# Reshaping a nanobody's grip on a DUF2188 domain protein

The target was a DUF2188 domain-containing protein from Streptosporangiaceae.

Target sequence: MSFDRHLADIAREFPQWTIWRSDAGRWWATRHHPLSDTQRDAGCAMTIDADDPAALREQLRDQEGRNDGHEGGAGESEGCTGPDSP

Starting nanobody, numbered sequentially along the chain: QVQLQESGGGLVQAGGSLRLSCAASGNISGIGIMGWYRQAPGKEREFVAGILGSSTAYADSVKGRFTISRDNAKNTVYLQMNSLKPEDTAVYYCAAIDLIRNDAYWGQGTQVTVSS

A model of the two together, with the target as the first chain:
């Protein structure tokens, strides 16, 4: 019950990622699109995993470049937002 | 280092079924996630279905109609597509995710066309 709610909430928040629960109870997220050369050079992850949904959310926010404004302004992004995000 | 060989696409009438296959070969020891994506003309590539161990995930638009499965002995993933609709028309791409190197491999795609 609560896992389905957490999964649905995270999937809605991060629509460019698929959210998984493994048989071992870990939380996984996989991007829908291939990493660009720029993302790969920046060390962005195609897949991430975590012990619980809160930790997965934090990693997802880091991958999306933290849209709360602390990554600087215009110009080169330090986040891992894809250049061709829909 | 990883080659994906897709098959099973084609033309089918609405309401019909198709089964897609994707065989992985090469340096596959790190491949943990396999799945299917699709791209309709003029649209972005979208997730369809994926499998990680015994865990599966589906896009909402295909839940209840498509089933993903994996034959680990053959390193092959299957997509059983039932109750096909014209909206399912797309090029379907197999994907394999290397969890050790955190990288992905993509097939060349197979066309699925659903006629009304």
């Amino acid at each position: 019950m609560s896992f389905d709610r957490h999964l649905a909430d995270i999937a809605r928040e991060f629509p460019q990622w698929t959210i998984w629960r493994s048989d071992a109870g870990r939380w996984w997220a996989t991007r829908h699109h291939p990493l660009s050369d720029t993302q790969r050079d920046a060390g962005c992850a195609m897949t991430i995993d975590a012990d619980d949904p809160a930790a997965l959310r934090e990693q997802l926010r880091d991958q999306e470049g933290r849209n709360d404004g602390h990554e600087g302004g215009a110009g080169e992004s330090e986040g891992c937002t894809g250049p061709d995000s829909p | 280092q990883v080659q994906l060989q897709e098959s099973g696409g084609g033309l089918v009438q609405a309401g019909g079924s198709l089964r897609l296959s994707c065989a992985a070969s090469g340096n596959i020891s790190g491949i943990g996630i396999m799945g299917w994506y699709r791209q309709a003309p003029g649209k972005e590539r979208e997730f369809v279905a994926g499998i990680l161990g015994s865990s599966t995930a589906y896009a909402d638009s295909v839940k209840g109609r498509f089933t993903i499965s994996r034959d680990n002995a053959k390193n092959t993933v299957y997509l059983q597509m039932n109750s096909l609709k014209p909206e399912d028309t797309a090029v379907y791409y197999c994907a394999a995710i290397d969890l050790i190197r955190n990288d992905a491999y993509w097939g060349q795609g197979t066309q699925v066309t659903v006629s009304s």

No binding was measured here: both the structures of the complexes and the verdicts on them came from computation.

## D103Y

The first step was D103Y, in the nanobody's third loop (CDR3), and it was inferior by the score. The template stayed as it was. Asp103 had formed a salt bridge with the target's Arg40. With Tyr103, the prediction did not settle on a trustworthy arrangement, so no new contacts could be read. A likely reason is charge: tyrosine is normally neutral and cannot replace aspartate as arginine's partner.

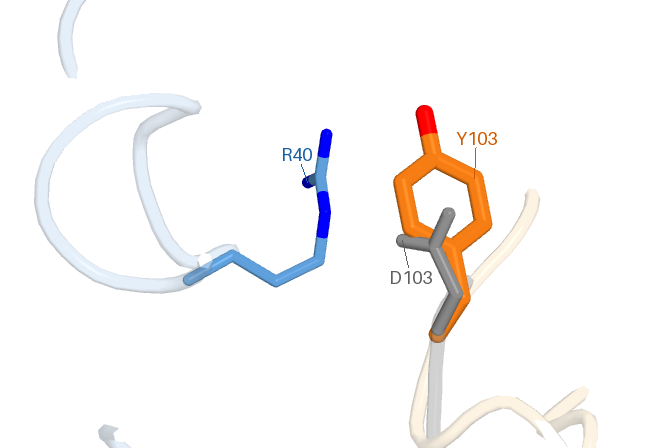
D103Y beside the target's Arg40, with the old side chain in gray, the new one in orange and the target's residues in blue. Throughout, dashed lines are the polar contacts of just the one model drawn; the text follows the consensus of the predictions, so the two can differ.

## G50L

Next came G50L, in the second loop (CDR2). The modelled interaction got stronger, and Leu50 was carried forward. Gly50 had made only marginal contact with the target's Trp20. Leu50 packed against both Trp20 and Thr30, probably because it offered a nonpolar side chain where glycine has none. Elsewhere, the nanobody's Ser55 gained a hydrogen bond to the target's Asp23, and Asn102 gained a backbone-to-backbone hydrogen bond with Met46.

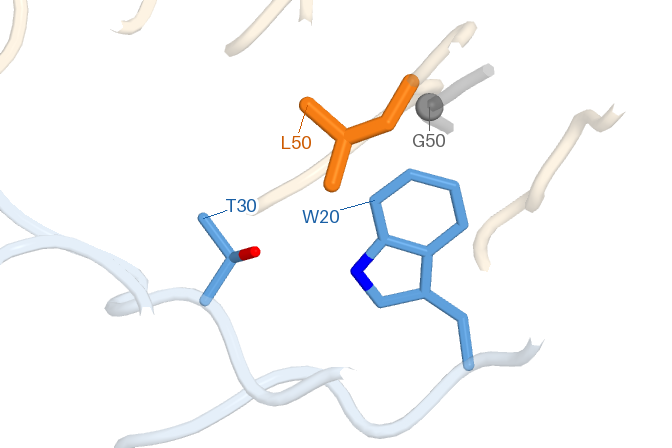
G50L beside the target's Trp20 and Thr30.

## D103P

This step returned to the third loop with D103P, and the score hardly moved. The mutation was not kept. In the template, Asp103 packed against the target's Arg40 as well as forming the salt bridge. Pro103 had no lasting contact with the target at all. The contacts do not explain why losing that charged pair cost so little here.

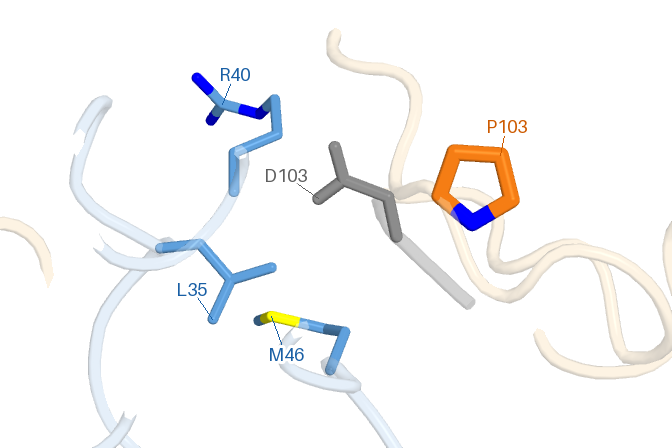
D103P beside the target's Leu35, Arg40 and Met46.

## L99Y

L99Y, also in the third loop, left the modelled interaction essentially level with the template, which was retained. Leu99 had packed on the target's Trp28. Tyr99 still did, and reached Thr47 too, while the nanobody's Tyr37 gained packing on Pro34. Against that, Ile97 lost its packing on Thr47, and Asn102 lost its backbone hydrogen bond with Met46. The gains and losses may simply have offset each other.

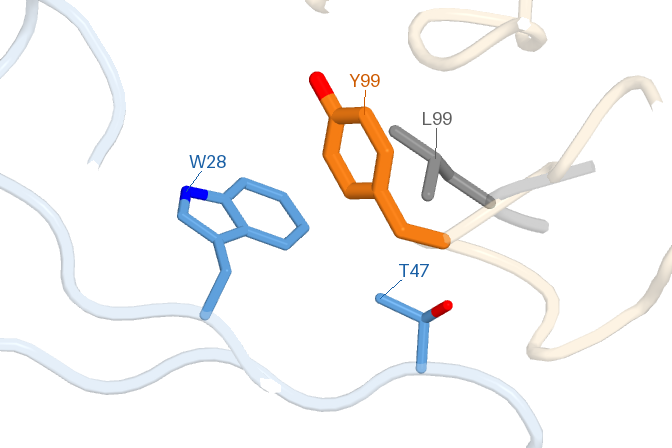
L99Y beside the target's Trp28 and Thr47.

## L99V and N102G

Two third-loop mutations were made together, L99V and N102G, and the pair was superior by the score. Both were carried forward. Val99 kept the packing on the target's Trp28 and added Thr47. Gly102 gave up the packing that Asn102 had made on Ala45, yet kept the backbone-to-backbone hydrogen bond with Met46. That bond does not need a side chain, which may be why glycine was tolerated. The step cannot say which mutation brought the improvement.

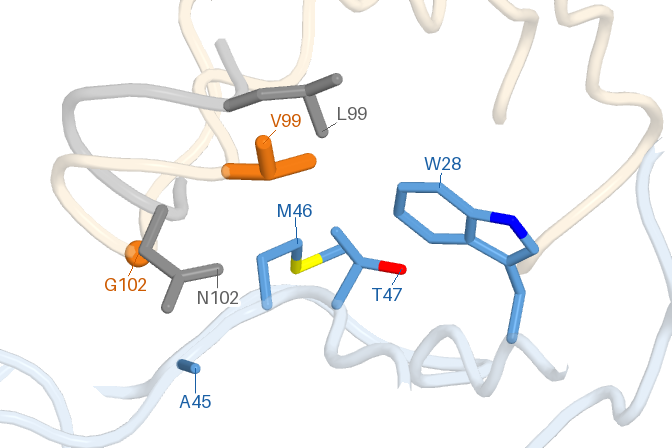
L99V and N102G beside the target's Trp28, Ala45, Met46 and Thr47.

## S55N and D103E

S55N in the second loop was joined by D103E in the third, and the modelled interaction got much weaker. Neither was kept. In the template, Ser55 packed on the target's Ser22, and its side chain hydrogen-bonded to both the backbone and the side chain of Asp23. Asp103 packed on Leu35 and Arg40 and held its salt bridge with Arg40. The new complex was not predicted reliably enough to show what replaced these contacts. Glutamate keeps aspartate's negative charge but is longer, so size could have mattered at 103; the blame cannot be divided between the two mutations.

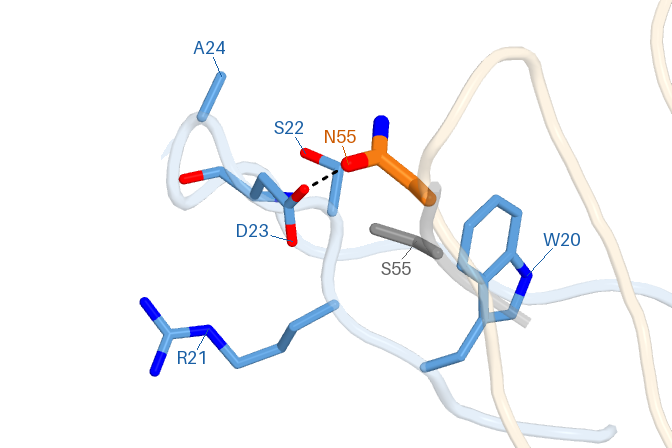
S55N beside the target's Trp20, Arg21, Ser22, Asp23 and Ala24.

## S55N and V99S

S55N was then paired with V99S, and the result was about even with the template, which stayed in place. The nanobody settled differently on the target. Asn55 packed on Trp20 but lost Ser55's hydrogen bonds to Asp23. Ser99 lost valine's packing on Trp28 and Thr47, though its backbone now hydrogen-bonded to Thr47.

Around them, Ile33 came away from Trp20 and Trp28. The Tyr37 side chain switched its hydrogen bond from the backbone of Arg31 to that of His32, Phe47 packed on His33, and Leu50 packed on His32. These new contacts may have compensated for the lost ones.

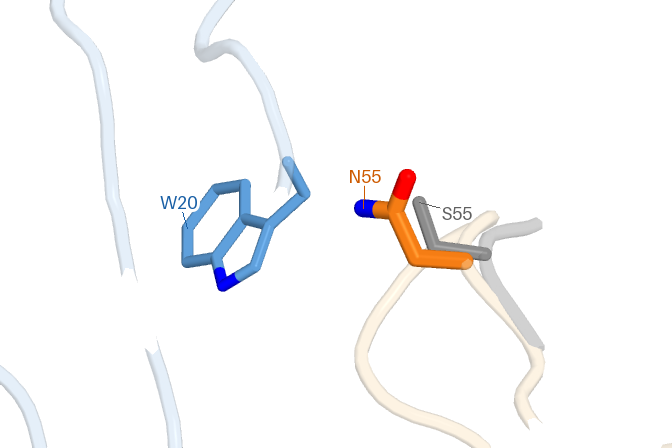
S55N beside the target's Trp20, with the old binder laid onto the new pose.

## D103Y on the updated template

D103Y was tried again, now alongside Leu50, Val99 and Gly102, and it was far inferior by the score. Asp103 stayed. It had packed on the target's Leu35 and Arg40 and formed the salt bridge; Tyr103 only grazed Met46. The nanobody's Val99 also lost its packing on Thr47. As before, the missing negative charge is the plainest candidate for the loss.

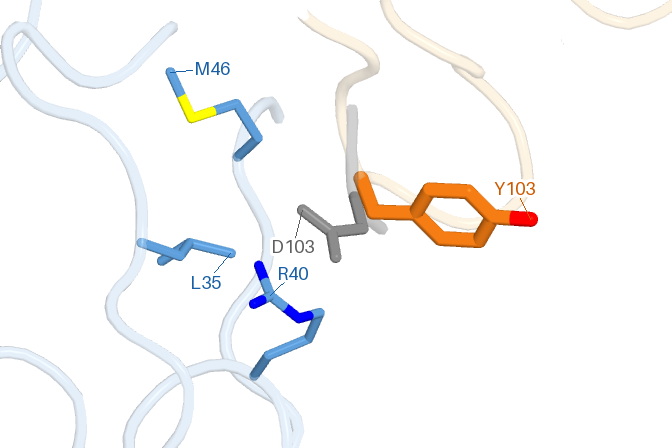
D103Y on the updated template, beside the target's Leu35, Arg40 and Met46.

## D103H

With D103H, the modelled interaction again got much weaker, and the template was unchanged. His103 made slight contact with the target's Arg40, in place of the packing and salt bridge that Asp103 had provided. Histidine carries no negative charge, so it probably could not offer arginine the same attraction.

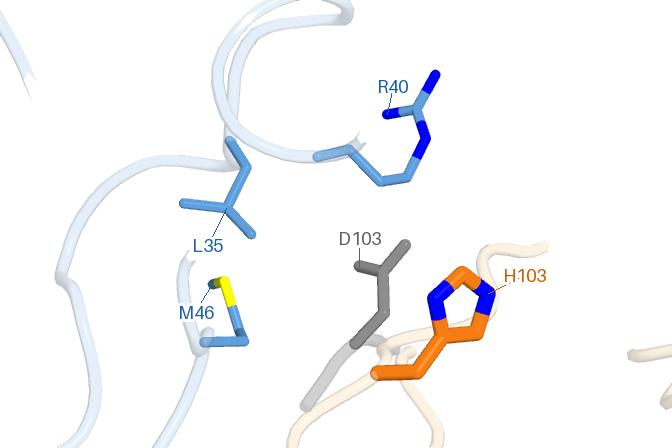
D103H beside the target's Leu35, Arg40 and Met46.

## L52F

L52F, in the second loop, was superior by the score, and Phe52 joined the template. Leu52 had packed on the target's Trp20 and Trp28. Phe52 kept both and added Ser22. Nearby, Ser55 gained packing on Trp20 and a side-chain hydrogen bond to the backbone of Arg21, while giving up its packing on Ser22. The likely benefit was phenylalanine's larger, aromatic surface, well matched to two tryptophans.

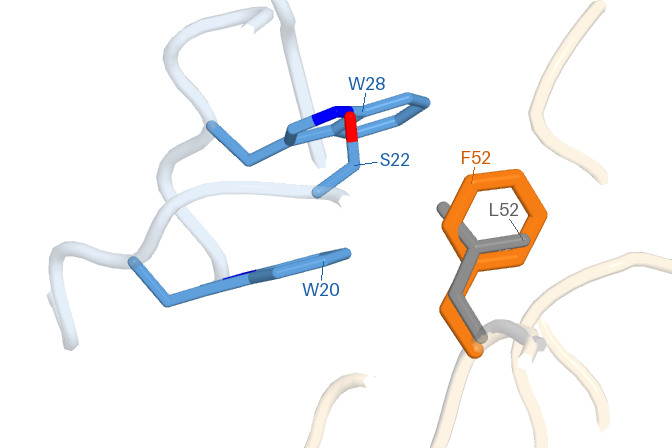
L52F beside the target's Trp20, Ser22 and Trp28.

## L50N and G53D

L50N and G53D, both in the second loop, came together, and the predicted binding was far weaker. Neither was adopted. Leu50 had packed on the target's Trp20 and Thr30; Asn50 only brushed Thr18, Arg31 and His32. Gly53 had lain close to Asp23, but Asp53 kept no steady contact.

The nanobody also shifted. Ile33 lost both tryptophans, and Tyr37 exchanged the backbone of Arg31 for that of His32. Phe47 gained His33, and the nanobody's Arg45 gained Pro86. Asparagine's polarity probably suited Trp20 less well than leucine did, although G53D may have contributed to the loss.

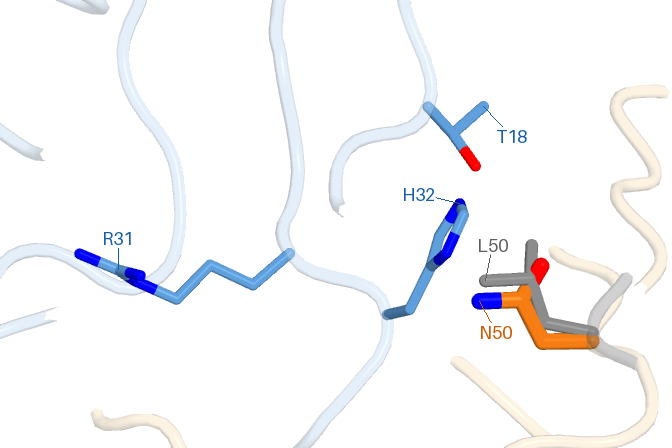
L50N beside the target's Thr18, Arg31 and His32, with the old binder laid onto the new pose.

## S55D and I97L

This step combined S55D in the second loop with I97L in the third, and it was far inferior by the score. The template held. Ser55 had packed on the target's Trp20, with side-chain hydrogen bonds to the backbones of Arg21 and Asp23 and to the Asp23 side chain. Ile97 had packed on Thr47. No dependable complex was predicted for the pair, so their new contacts are unknown. Asp55 would put a negative charge near the target's Asp23, and repulsion is a reasonable suspicion, but I97L was not tested separately.

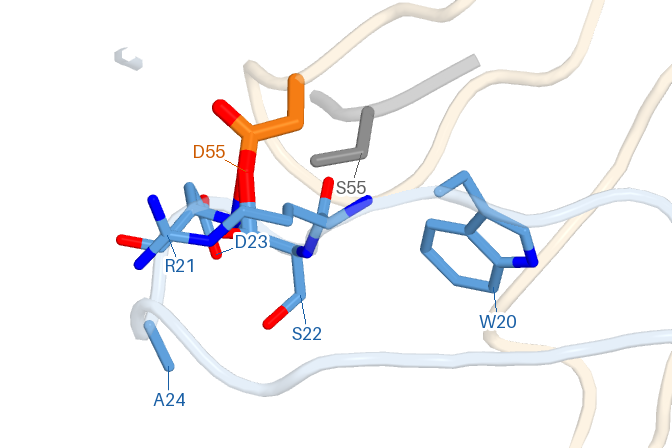
S55D beside the target's Trp20, Arg21, Ser22, Asp23 and Ala24.

## G53L and S55R

G53L and S55R, two second-loop mutations, made the modelled interaction much weaker, and both were dropped. Arg55 kept the packing on the target's Trp20 and a side-chain hydrogen bond to the backbone of Arg21, but lost Ser55's bonds to Asp23. Leu53 found no steady partner.

The nanobody moved as well: Ile33 left Trp20 and Trp28, Tyr37 turned from the backbone of Arg31 to that of His32, Phe47 packed on His33, and Leu50 on His32. Both new side chains were much larger than the old ones, so crowding may have forced the shift.

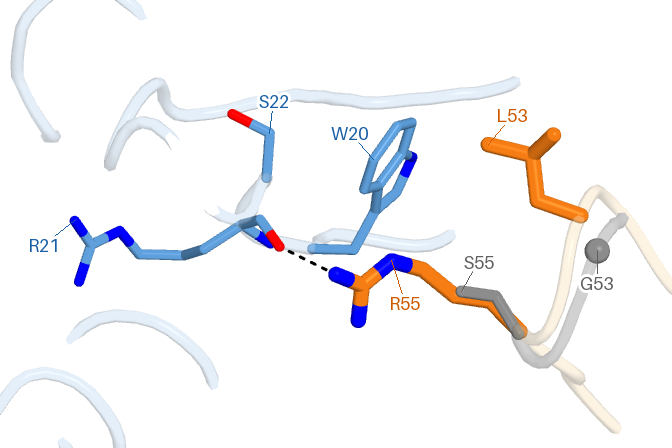
G53L and S55R beside the target's Trp20, Arg21 and Ser22, with the old binder laid onto the new pose.

## I33L and D103W

I33L in the first loop (CDR1) was combined with D103W in the third, and the pair was far inferior by the score. The template was kept. Ile33 had packed on the target's Trp20, Trp28 and Thr47, while Asp103 had packed on Arg40 and formed its salt bridge. The predicted complex was too uncertain to trace either replacement. Tryptophan could not have supplied aspartate's charge, but the share owed to I33L remains open.

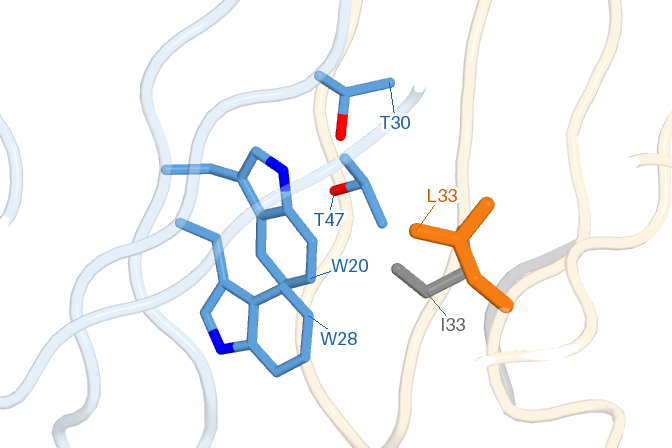
I33L beside the target's Trp20, Trp28, Thr30 and Thr47, with the variant laid onto the earlier design's pose.

## L50G and F52R

L50G and F52R changed two second-loop positions at once, and the predicted interaction weakened greatly. Neither was retained. Leu50 had packed on the target's Trp20 and Thr30, and Phe52 on Trp20, Ser22 and Trp28. No reliable placement emerged for the new version. Together the mutations removed two nonpolar side chains facing Trp20, which probably hurt, though their effects cannot be separated.

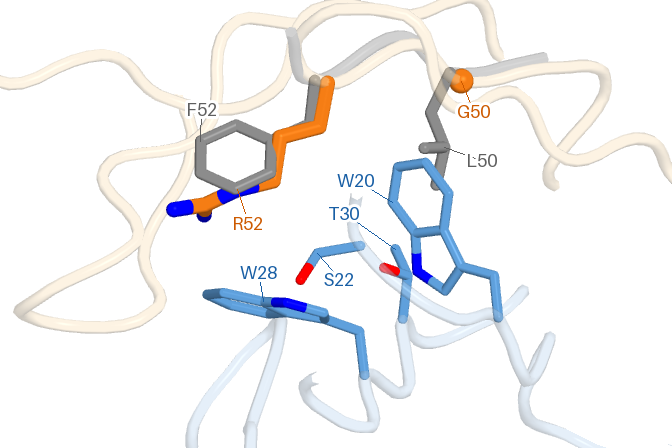
L50G and F52R beside the target's Trp20, Ser22, Trp28 and Thr30.

## A104N

A104N, a single third-loop mutation, was far inferior by the score, so Ala104 remained. Both Ala104 and Asn104 had only marginal contact with the target's Met46. The differences lay in the neighbours: Ile97 lost its packing on Thr47, Gly102 its backbone hydrogen bond with Met46, and Asp103 its salt bridge with Arg40. The larger, polar asparagine may have disturbed how this stretch of the loop sat.

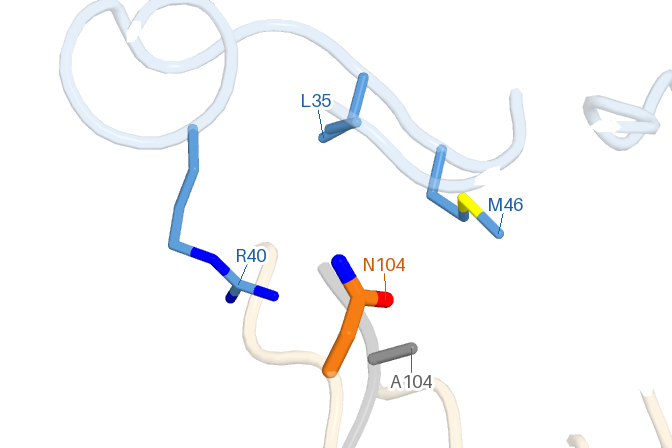
A104N beside the target's Leu35, Arg40 and Met46.

## S54K and S55N

S54K and S55N, neighbours in the second loop, made the modelled interaction much weaker, and the template stood. Ser54 had hydrogen-bonded to the target's Asp23 through both its backbone and its side chain. Ser55 had packed on Trp20 and hydrogen-bonded to Arg21 and Asp23. The replacement complex could not be modelled with confidence. Lysine's positive charge might have been expected to suit Asp23, so the contacts leave this result unexplained.

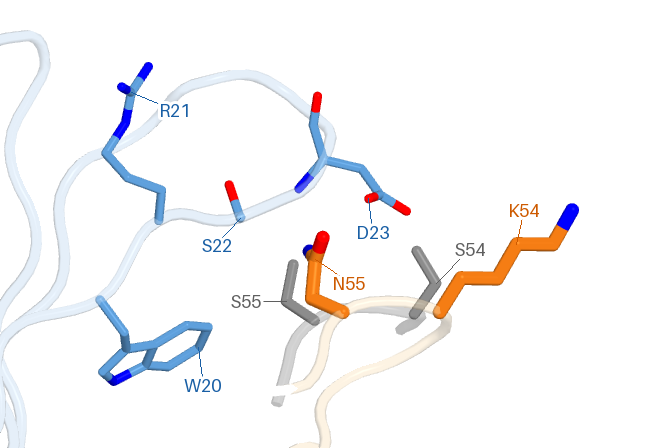
S54K and S55N beside the target's Trp20, Arg21, Ser22 and Asp23.

## The best design

The best design carried G50L, L52F, L99V and N102G, and was far superior to the starting nanobody by the score.

Final nanobody: QVQLQESGGGLVQAGGSLRLSCAASGNISGIGIMGWYRQAPGKEREFVALIFGSSTAYADSVKGRFTISRDNAKNTVYLQMNSLKPEDTAVYYCAAIDVIRGDAYWGQGTQVTVSS

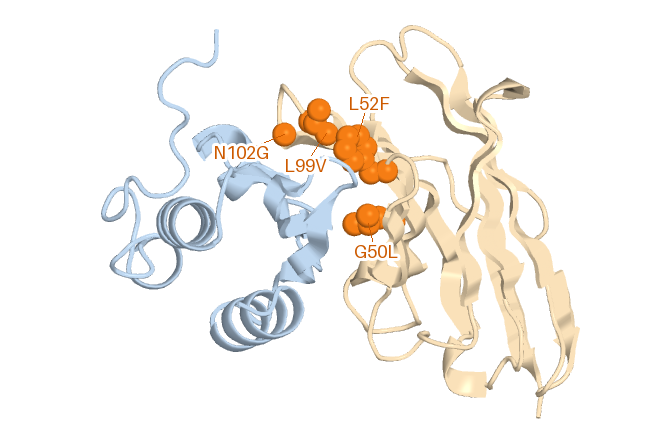
The whole final complex, with the target in pale blue, the binder in pale orange and the side chains that differ from the start as orange spheres.

## What this target wants from a binder

The predictions favor a nonpolar surface against the target's Trp20 and Trp28. Position 50 wants leucine rather than glycine, and position 52 phenylalanine rather than leucine. Asparagine or glycine at 50 and arginine at 52 appeared only in losing pairs. Ile33 and Ile97 complete this patch, and their leucine versions were never tested alone. Valine suits position 99, though its gain came together with Gly102.

Beside the target's Asp23, the predictions favor small, hydrogen-bonding serines at 54 and 55. Aspartate, arginine and asparagine at 55 mostly accompanied large losses, always with a second mutation; one asparagine pair broke even.

At 103, aspartate is the safest choice, facing the target's Arg40. Tyrosine and histidine did badly there on their own, while proline broke even on an earlier template. Next to it, Gly102 needs only its backbone to hold Met46, and Ala104 is best left small.

The framework contributes too: Tyr37, Glu44, Arg45, Phe47 and Trp106 contact the target's stretch from Arg31 to Pro34, and none of them was varied. What to avoid, by these predictions, is losing the negative charge at 103, putting polar groups against the tryptophans, or placing bulk or negative charge beside Asp23.